Residue replacements in a minibinder against ThiS

The target was the sulfur carrier protein ThiS from Bacillales.

Target sequence: MNLLINGETYHLDVTTLKEVVTYFGLQEGLVVTEIDGKIIDRSKWLNTKVEDGMTIELVHFVGGG

Starting binder sequence: MSLLEIVKEEKRRITEEFEKASSAEEMRALALRMAALYVYAENGGAPVYPAPGVSFSMVDSPEKLRNLFEQLSSMVDELLKELENQ

A model of the two together, with the target as the first chain:
């Protein structure tokens, strides 16, 4: 499946938005996700299916120091 | 200052700046600041910064950016209500 994530194309074998976040090894409490201008709440990630050609923003935060 | 007071004041400042924003780039930066505020508040006031190179870069019009900002603002409002009721 081809996904455009943060402006770059990835070839991933995933089904849900949660699996995308997990693929990148991100801490779920430090990520805001957006698909097509819509913020997808963390509680919905497991039930949000991703599709080929989808554009996803993973806005990841890190501790200051 | 309490977490409640910090989040309230920062939300107010971000919102005032967004009302004055005139470019998509300014709107995008302020949406990112609101998202940072949301994560900060949700994580109990632990300092956070956007990872290098992340932004809402695929949100490409002022109309979409206003909608995005409103969604983020509403998310912060829900956290403020939770903090006020503790």
């Amino acid at each position: 499946m081809n996904l455009l994530i943060n402006g770059e194309t990835y070839h991933l074998d995933v089904t849900t938005l949660k699996e995308v976040v997990t693929y990148f090894g991100l801490q779920e409490g430090l990520v805001v996700t957006e698909i097509d201008g819509k913020i997808i709440d963390r509680s919905k990630w497991l039930n949000t299916k991703v599709e080929d050609g989808m554009t996803i923003e993973l806005v990841h935060f890190v501790g200051g120091g | 200052m309490s977490l409640l007071e910090i989040v309230k004041e920062e939300k107010r400042r971000i919102t005032e700046e967004f009302e004055k924003a005139s470019s998509a780039e300014e709107m995008r930066a302020l949406a990112l600041r609101m998202a940072a505020l949301y994560v900060y508040a949700e994580n109990g006031g632990a300092p956070v910064y956007p990872a290098p190179g992340v932004s809402f870069s695929m949100v490409d019009s002022p109309e979409k950016l206003r909608n995005l900002f409103e969604q983020l603002s509403s998310m912060v409002d829900e956290l403020l209500k939770e903090l006020e009721n503790q």

All structures were computer models, and effects on binding were predicted by scoring their interfaces, not measured.

1. The first candidate changed the binder from A to G at position 36, V to I at position 39 and V to A at position 54. In helix 2, A36 had touched target F61 and V39 target L30 and F61, while loop residue V54 had touched target V59. The candidate scored above the starting design, and all three replacements were kept. The isoleucine also reached target V32, whereas G36 and A54 made little contact. Fuller hydrophobic packing at position 39 may have helped, but no replacement was isolated.

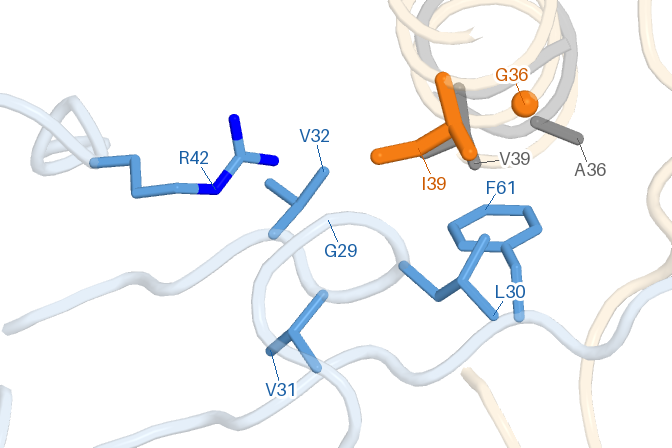
V to I at position 39 and A to G at position 36 near target L30, V32 and F61, with old side chains gray, new ones orange and target residues blue. Here and below, any dashes link polar atoms that lie close in one sampled model; the text counts only contacts that most of the models share.

2. The replacements were L to I at position 32, P to L at position 50 and M to F at position 58. Binder L32 (helix 2) and P50 (the strand) had rested against target F61, and loop residue M58 against target L4, T55 and E57. This candidate scored below the best design so far and was dropped. Binder F58 added target G7, but I32 only grazed target F61 and binder F56 left target I39, losses that perhaps outweighed the gain.

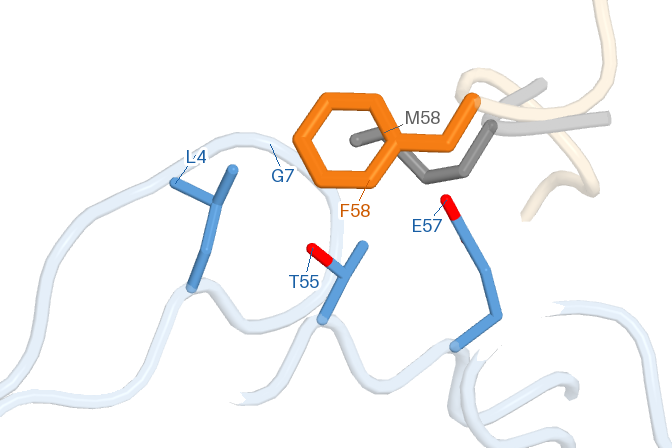
M to F at position 58, with target L4, G7, T55 and E57.

3. P to M at position 50 alone altered the strand proline lying against target F61. The result scored far below the best design so far and was discarded. Methionine kept that contact, but binder L32 lost its packing with target F61, as did F56 and Q71 with target I39. Proline's rigid ring may have held the strand in a shape that seated the wider interface.

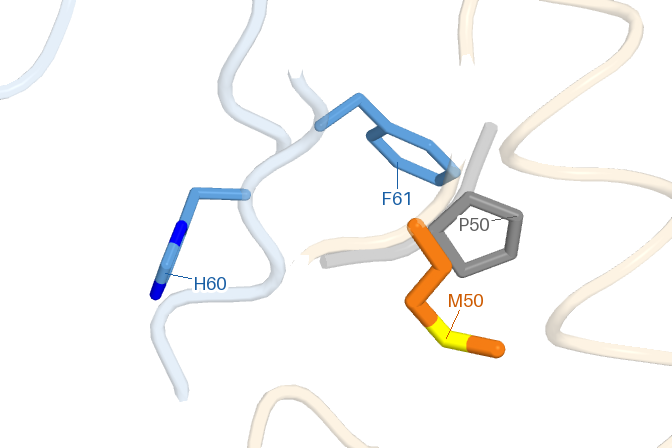
P to M at position 50, beside target H60 and F61.

4. This candidate combined L to I at position 32, I to M at position 39 and A to V at position 51. Binder L32 had touched target F61, binder I39 had covered target L30, V32 and F61, and loop residue A51 had paired its backbone with target H60. It scored far below the best design so far, which stood. Binder M39 and V51 gained contacts, but I32 switched to target V59, and hydrogen bonds to target G29 and E57 disappeared. The larger side chains may have displaced the binder.

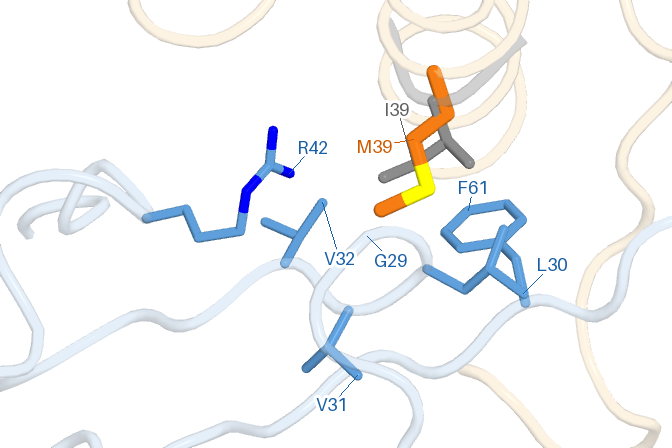
I to M at position 39, with target L30, V31, V32 and F61.

5. Next came I to L at position 39, E to D at position 42 and F to V at position 56. Binder I39 had covered target L30, V32 and F61, E42 in helix 2 had formed a salt bridge with target R42, and loop residue F56 had spanned target V32, I39 and V59. Scoring below the best design so far, the set was rejected. Binder L39 and D42 preserved their partners, but V56 reached only target V59, suggesting that valine was too small.

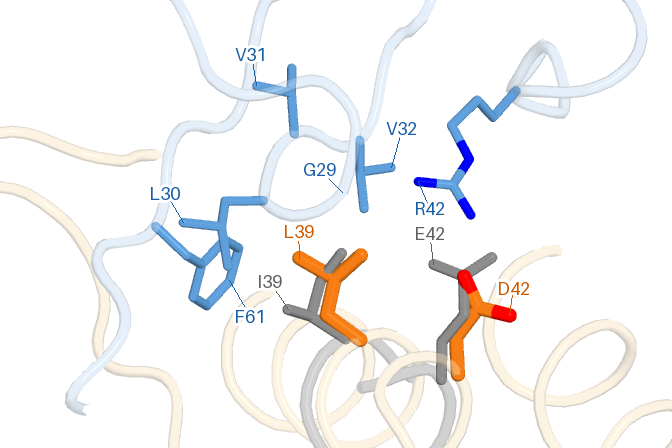
I to L at position 39 and E to D at position 42, near target L30, R42 and F61.

6. The changes were E to D at position 25, N to Q at position 43 and L to I at position 80. Of these helical residues, only N43 had a steady partner, hydrogen bonding to the backbone of target G29. The candidate scored about level with the best design so far and was not adopted. Glutamine kept the bond and added contact with target L30, so either amide seemed serviceable.

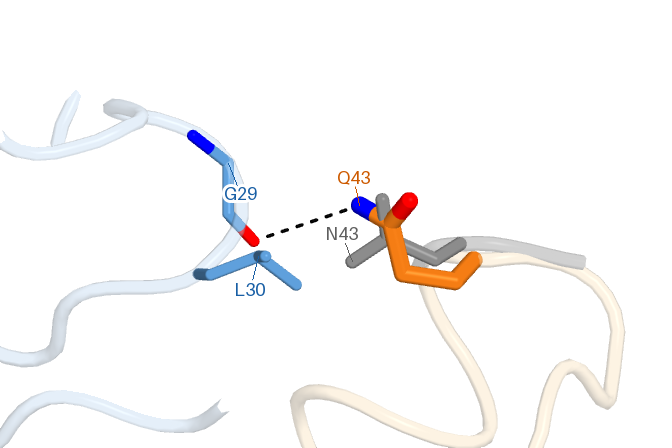
N to Q at position 43, beside target G29 and L30.

7. G to R at position 36 accompanied M to L at position 58 and P to I at position 62. Binder G36 had scarcely reached target F61, M58 had touched target L4, T55 and E57, and P62 in helix 3 had no steady partner. The combination scored above the best design so far and replaced it. R36 now lay against target F61, while binder L58 kept only target E57, backbone hydrogen bond included. Arginine's long side chain may have covered the aromatic ring usefully, although the three effects were not separated.

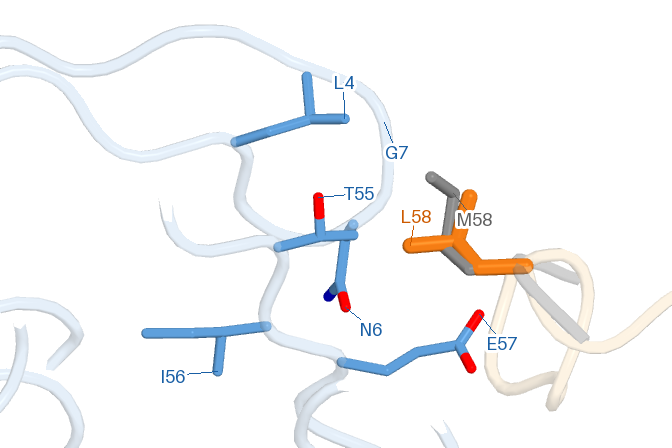
M to L at position 58, with target L4, N6, G7, T55 and E57.

8. T to S at position 15 changed a helix 1 residue without steady target contact. It scored on a par with the best design so far, and threonine stayed. Serine also lacked a partner, which probably explained the indifference.

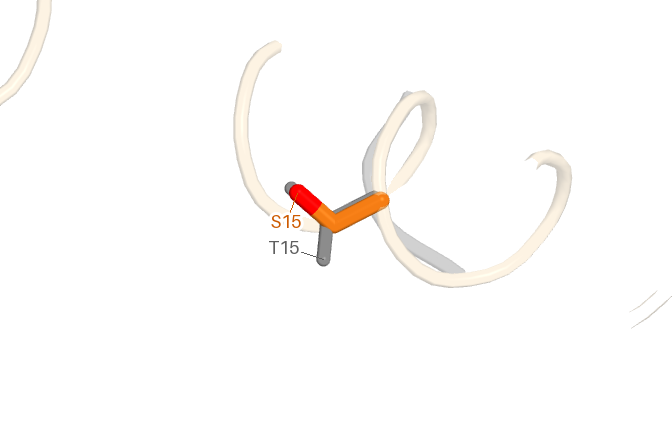
T to S at position 15, with no target residue close enough to draw.

9. K to E at position 8 reversed a charge in helix 1, where lysine had made no lasting contact with the target. This candidate scored above the best design so far and was carried forward. Glutamate made none either, but binder V48, L58 and V59 gained contacts with target V62, G7 and G37, respectively. Binder F56 lost target V32, and Q71 its hydrogen bond to target G37. The effect was presumably indirect, and the contacts did not establish its cause.

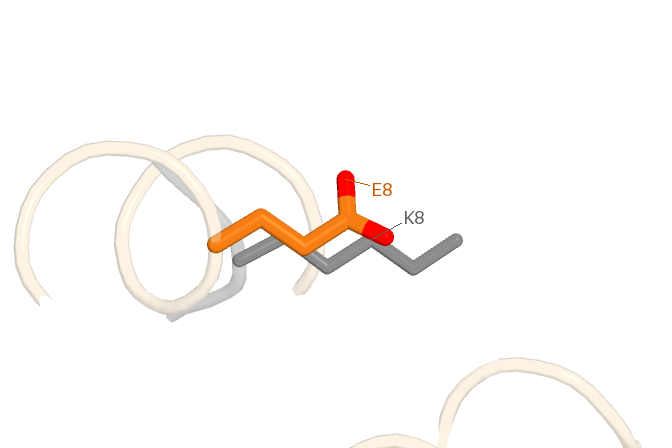
K to E at position 8, with no target residue near enough to show.

10. This candidate carried I to L at position 39, P to Y at position 47 and F to V at position 56. Binder I39 had covered target L30, V32 and F61, loop residue P47 had paired its backbone with target G64, and F56 had touched target E34, I39 and V59. It scored far below the best design so far and was abandoned. Positions 39 and 47 kept their partners, but V56 made only glancing contacts and binder S57 lost its hydrogen bonds to target E57. Removing the aromatic ring was again a plausible cause.

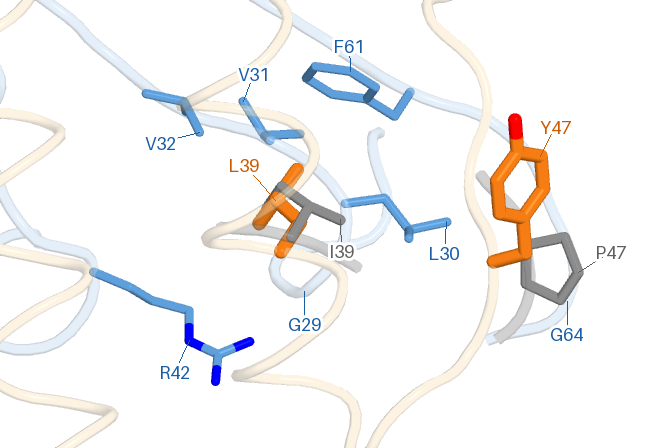
I to L at position 39 and P to Y at position 47, with target L30, V32, F61 and G64.

11. P to M at position 50 was tried on the updated binder, whose proline still touched target F61. It scored below the best design so far, so proline remained. Methionine also touched that ring, but binder V48 shifted from target V62 to F61, and binder L58 lost target G7. This again suggested that proline mattered for backbone shape.

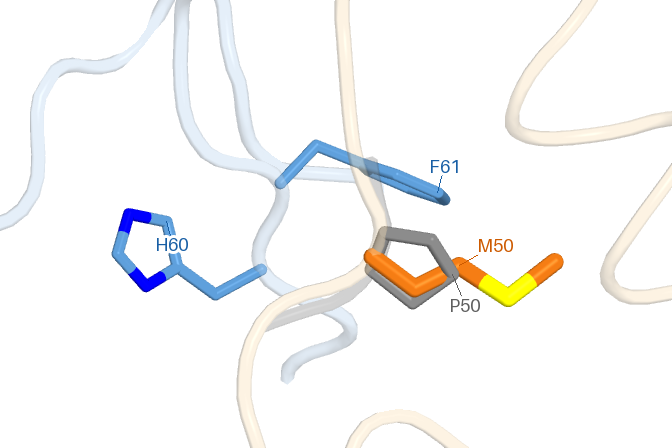
P to M at position 50, near target H60 and F61.

12. The replacements were R to G at position 36, I to V at position 39 and L to F at position 58. Binder R36 and I39 had shared target F61, the latter also covering target L30 and V32, while binder L58 had come to touch target N6, G7, T55 and E57. The set scored far below the best design so far and was not kept. F58 retained leucine's partners, but G36 hardly reached target F61 and V39 lost target V32. Thinner packing from helix 2 probably contributed.

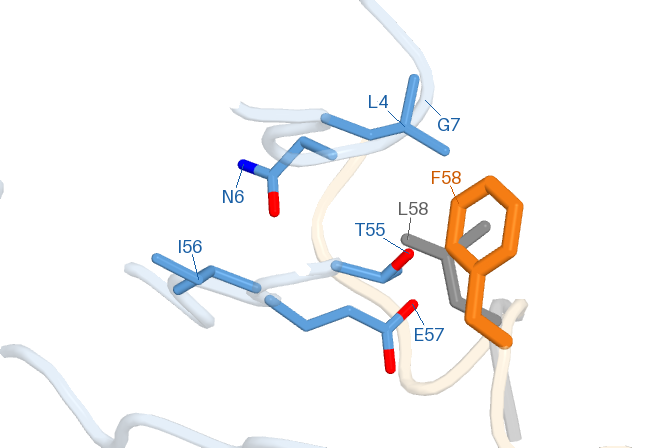
L to F at position 58, with target N6, G7, T55 and E57.

13. F to W at position 56 was joined by L to I at position 68 and Q to K at position 71, both in helix 3. All three old residues had touched target I39, with Q71 also hydrogen bonding to its backbone. The candidate scored below the best design so far and was set aside. W56 added target E57, I68 added target G37, and K71 traded the hydrogen bond for a salt bridge with target D41. Binder V59 lost target E34 and G37, so the new contacts may have come at the expense of the loop's fit.

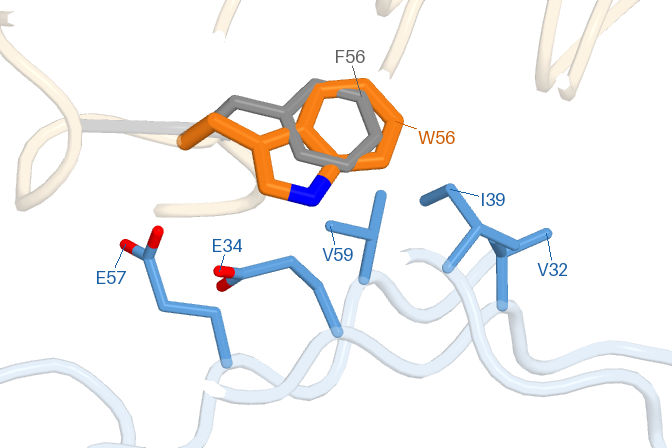
F to W at position 56, among target E34, I39, E57 and V59.

14. E to A at position 26 removed a helix 2 charge with no steady target partner. The result scored about the same as the best design so far and was not retained. Alanine likewise had no partner. Binder S57 lost a hydrogen bond to target E57, apparently at little cost.

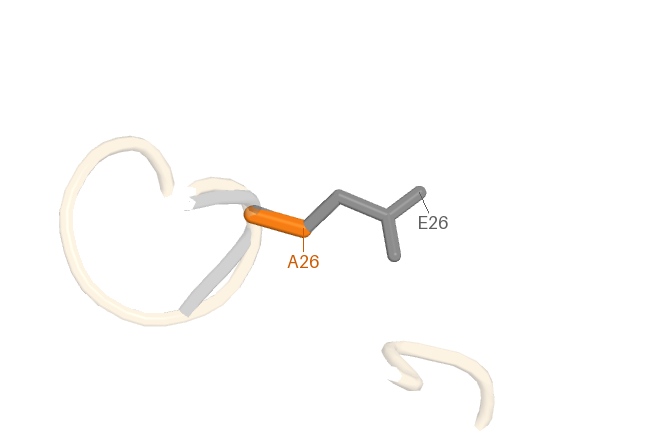
E to A at position 26, with no target residue within drawing range.

15. This candidate combined A to G at position 35, L to Q at position 58 and L to F at position 72. Binder A35 in helix 2 had touched target F61, binder L58 target N6, G7, T55 and E57, and L72 in helix 3 target I39. It scored far below the best design so far and was dropped. G35 only brushed target F61 and Q58 lost target N6. F72 gained target V32, but binder F56 lost target E34 and I39, possibly crowded out by the new ring.

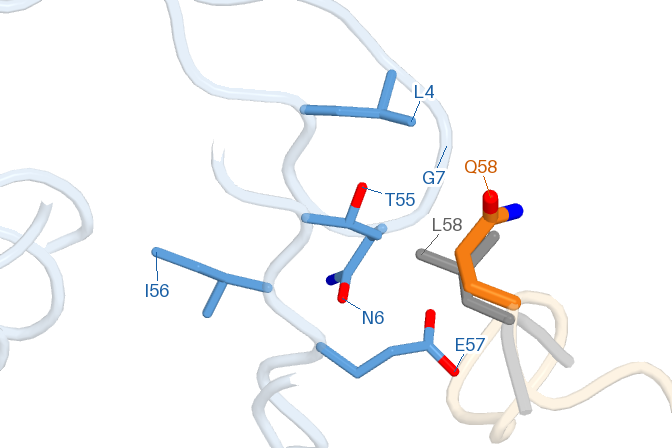
L to Q at position 58, near target N6, G7, T55 and E57.

16. Next were R to A at position 36, S to G at position 55 and L to E at position 58. Binder R36 had touched target F61, loop residue S55 had skimmed target E57 and V59, and binder L58 had lain against target N6, G7, T55 and E57. The set scored far below the best design so far, which was retained. A36 still met target F61, but E58 placed a negative charge beside target E57, and binder F56 lost target E34 and I39. Repulsion, perhaps with added flexibility from glycine, may have unsettled the loop.

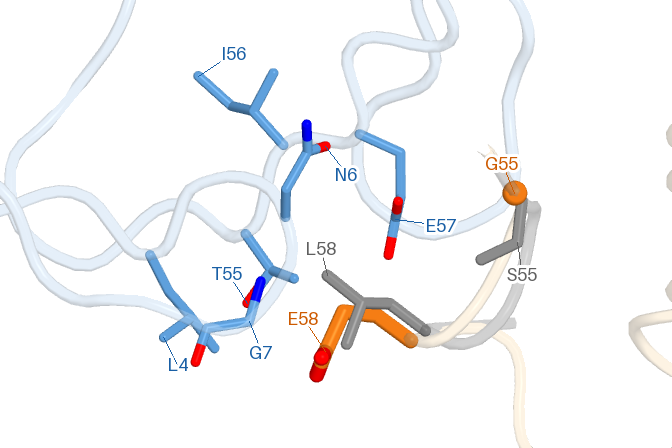
L to E at position 58 and S to G at position 55, with target G7, T55 and E57.

17. S to K at position 57 replaced a loop serine hydrogen bonded to target E57 through both backbone and side chain. It scored roughly even with the best design so far, and serine stayed. Lysine kept the backbone bond and formed another to the backbone of target N6, suggesting that the serine hydroxyl was dispensable.

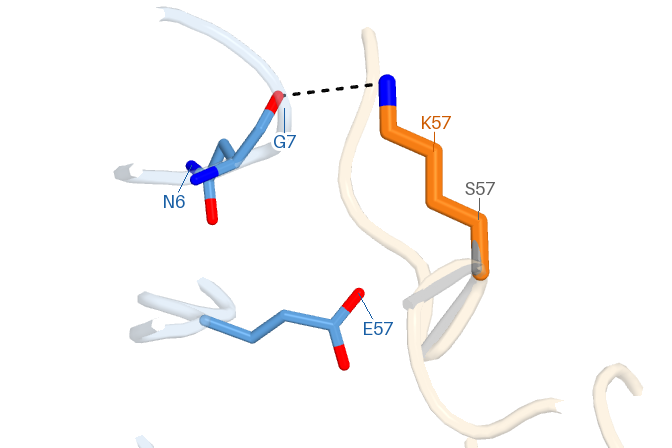
S to K at position 57, beside target N6, G7 and E57.

18. A to F at position 54 enlarged a loop residue that had lightly touched target V59 and H60. The candidate scored far below the best design so far and was rejected. The ring contacted target N6, L58, V59 and H60, but binder F56 lost target E34 and I39, and binder V59 lost target E34. The added bulk probably pushed the rest of the loop out of place.

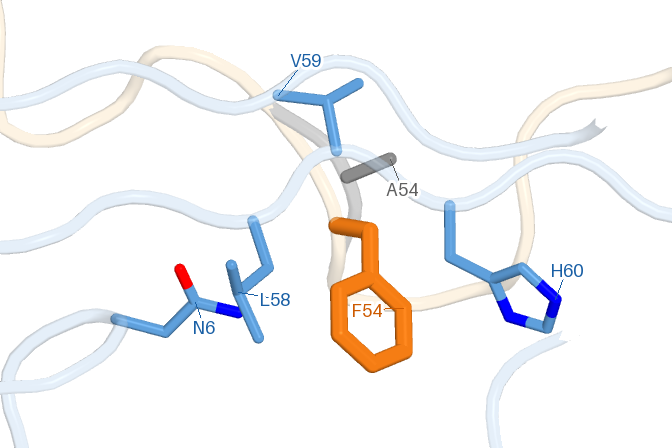
A to F at position 54, with target N6, L58, V59 and H60.

The overall best design was candidate 9, which also carried the replacements of candidates 1 and 7, with arginine superseding glycine at position 36. It scored far above the starting design, and its interface was predicted with confidence.

Final binder sequence: MSLLEIVEEEKRRITEEFEKASSAEEMRALALRMARLYIYAENGGAPVYPAPGASFSLVDSIEKLRNLFEQLSSMVDELLKELENQ

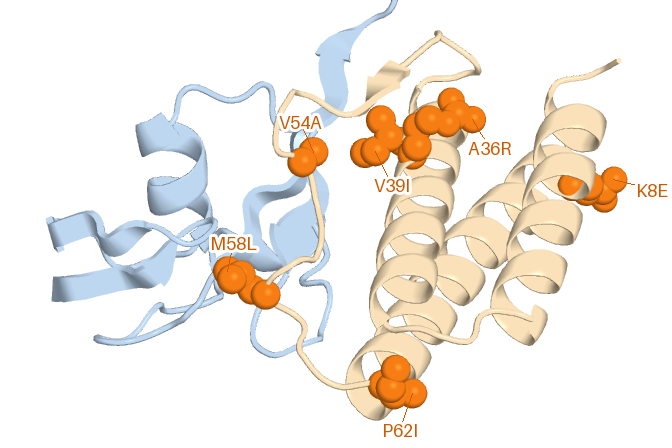
The final complex, with the target pale blue, the binder pale orange and side chains that differ from the start as orange spheres.

The predictions favored a binder that surrounded target F61 with L32, A35, R36 and P50, and extended that packing to target L30 and V32 with isoleucine at position 39. Binder positions 47, 49 and 51 paired their backbones with target G64, V62 and H60. A second cluster covered target I39 with F56, L68, Q71, L72 and M75. Polar support came from an acid at position 42 facing target R42, an amide at position 43 facing target G29, and binder K64 facing target D36.

Single replacements supported proline at position 50, a small residue at position 54 and, away from the interface, glutamate at position 8. Preferences for arginine at position 36, isoleucine at 39, phenylalanine at 56 and leucine at 58 rested on combined replacements and were less certain. The predictions disfavored methionine at position 50 and a bulky ring at 54, along with combinations that put an acid beside target E57 or drew binder F56 away from target I39, even when they added contacts elsewhere.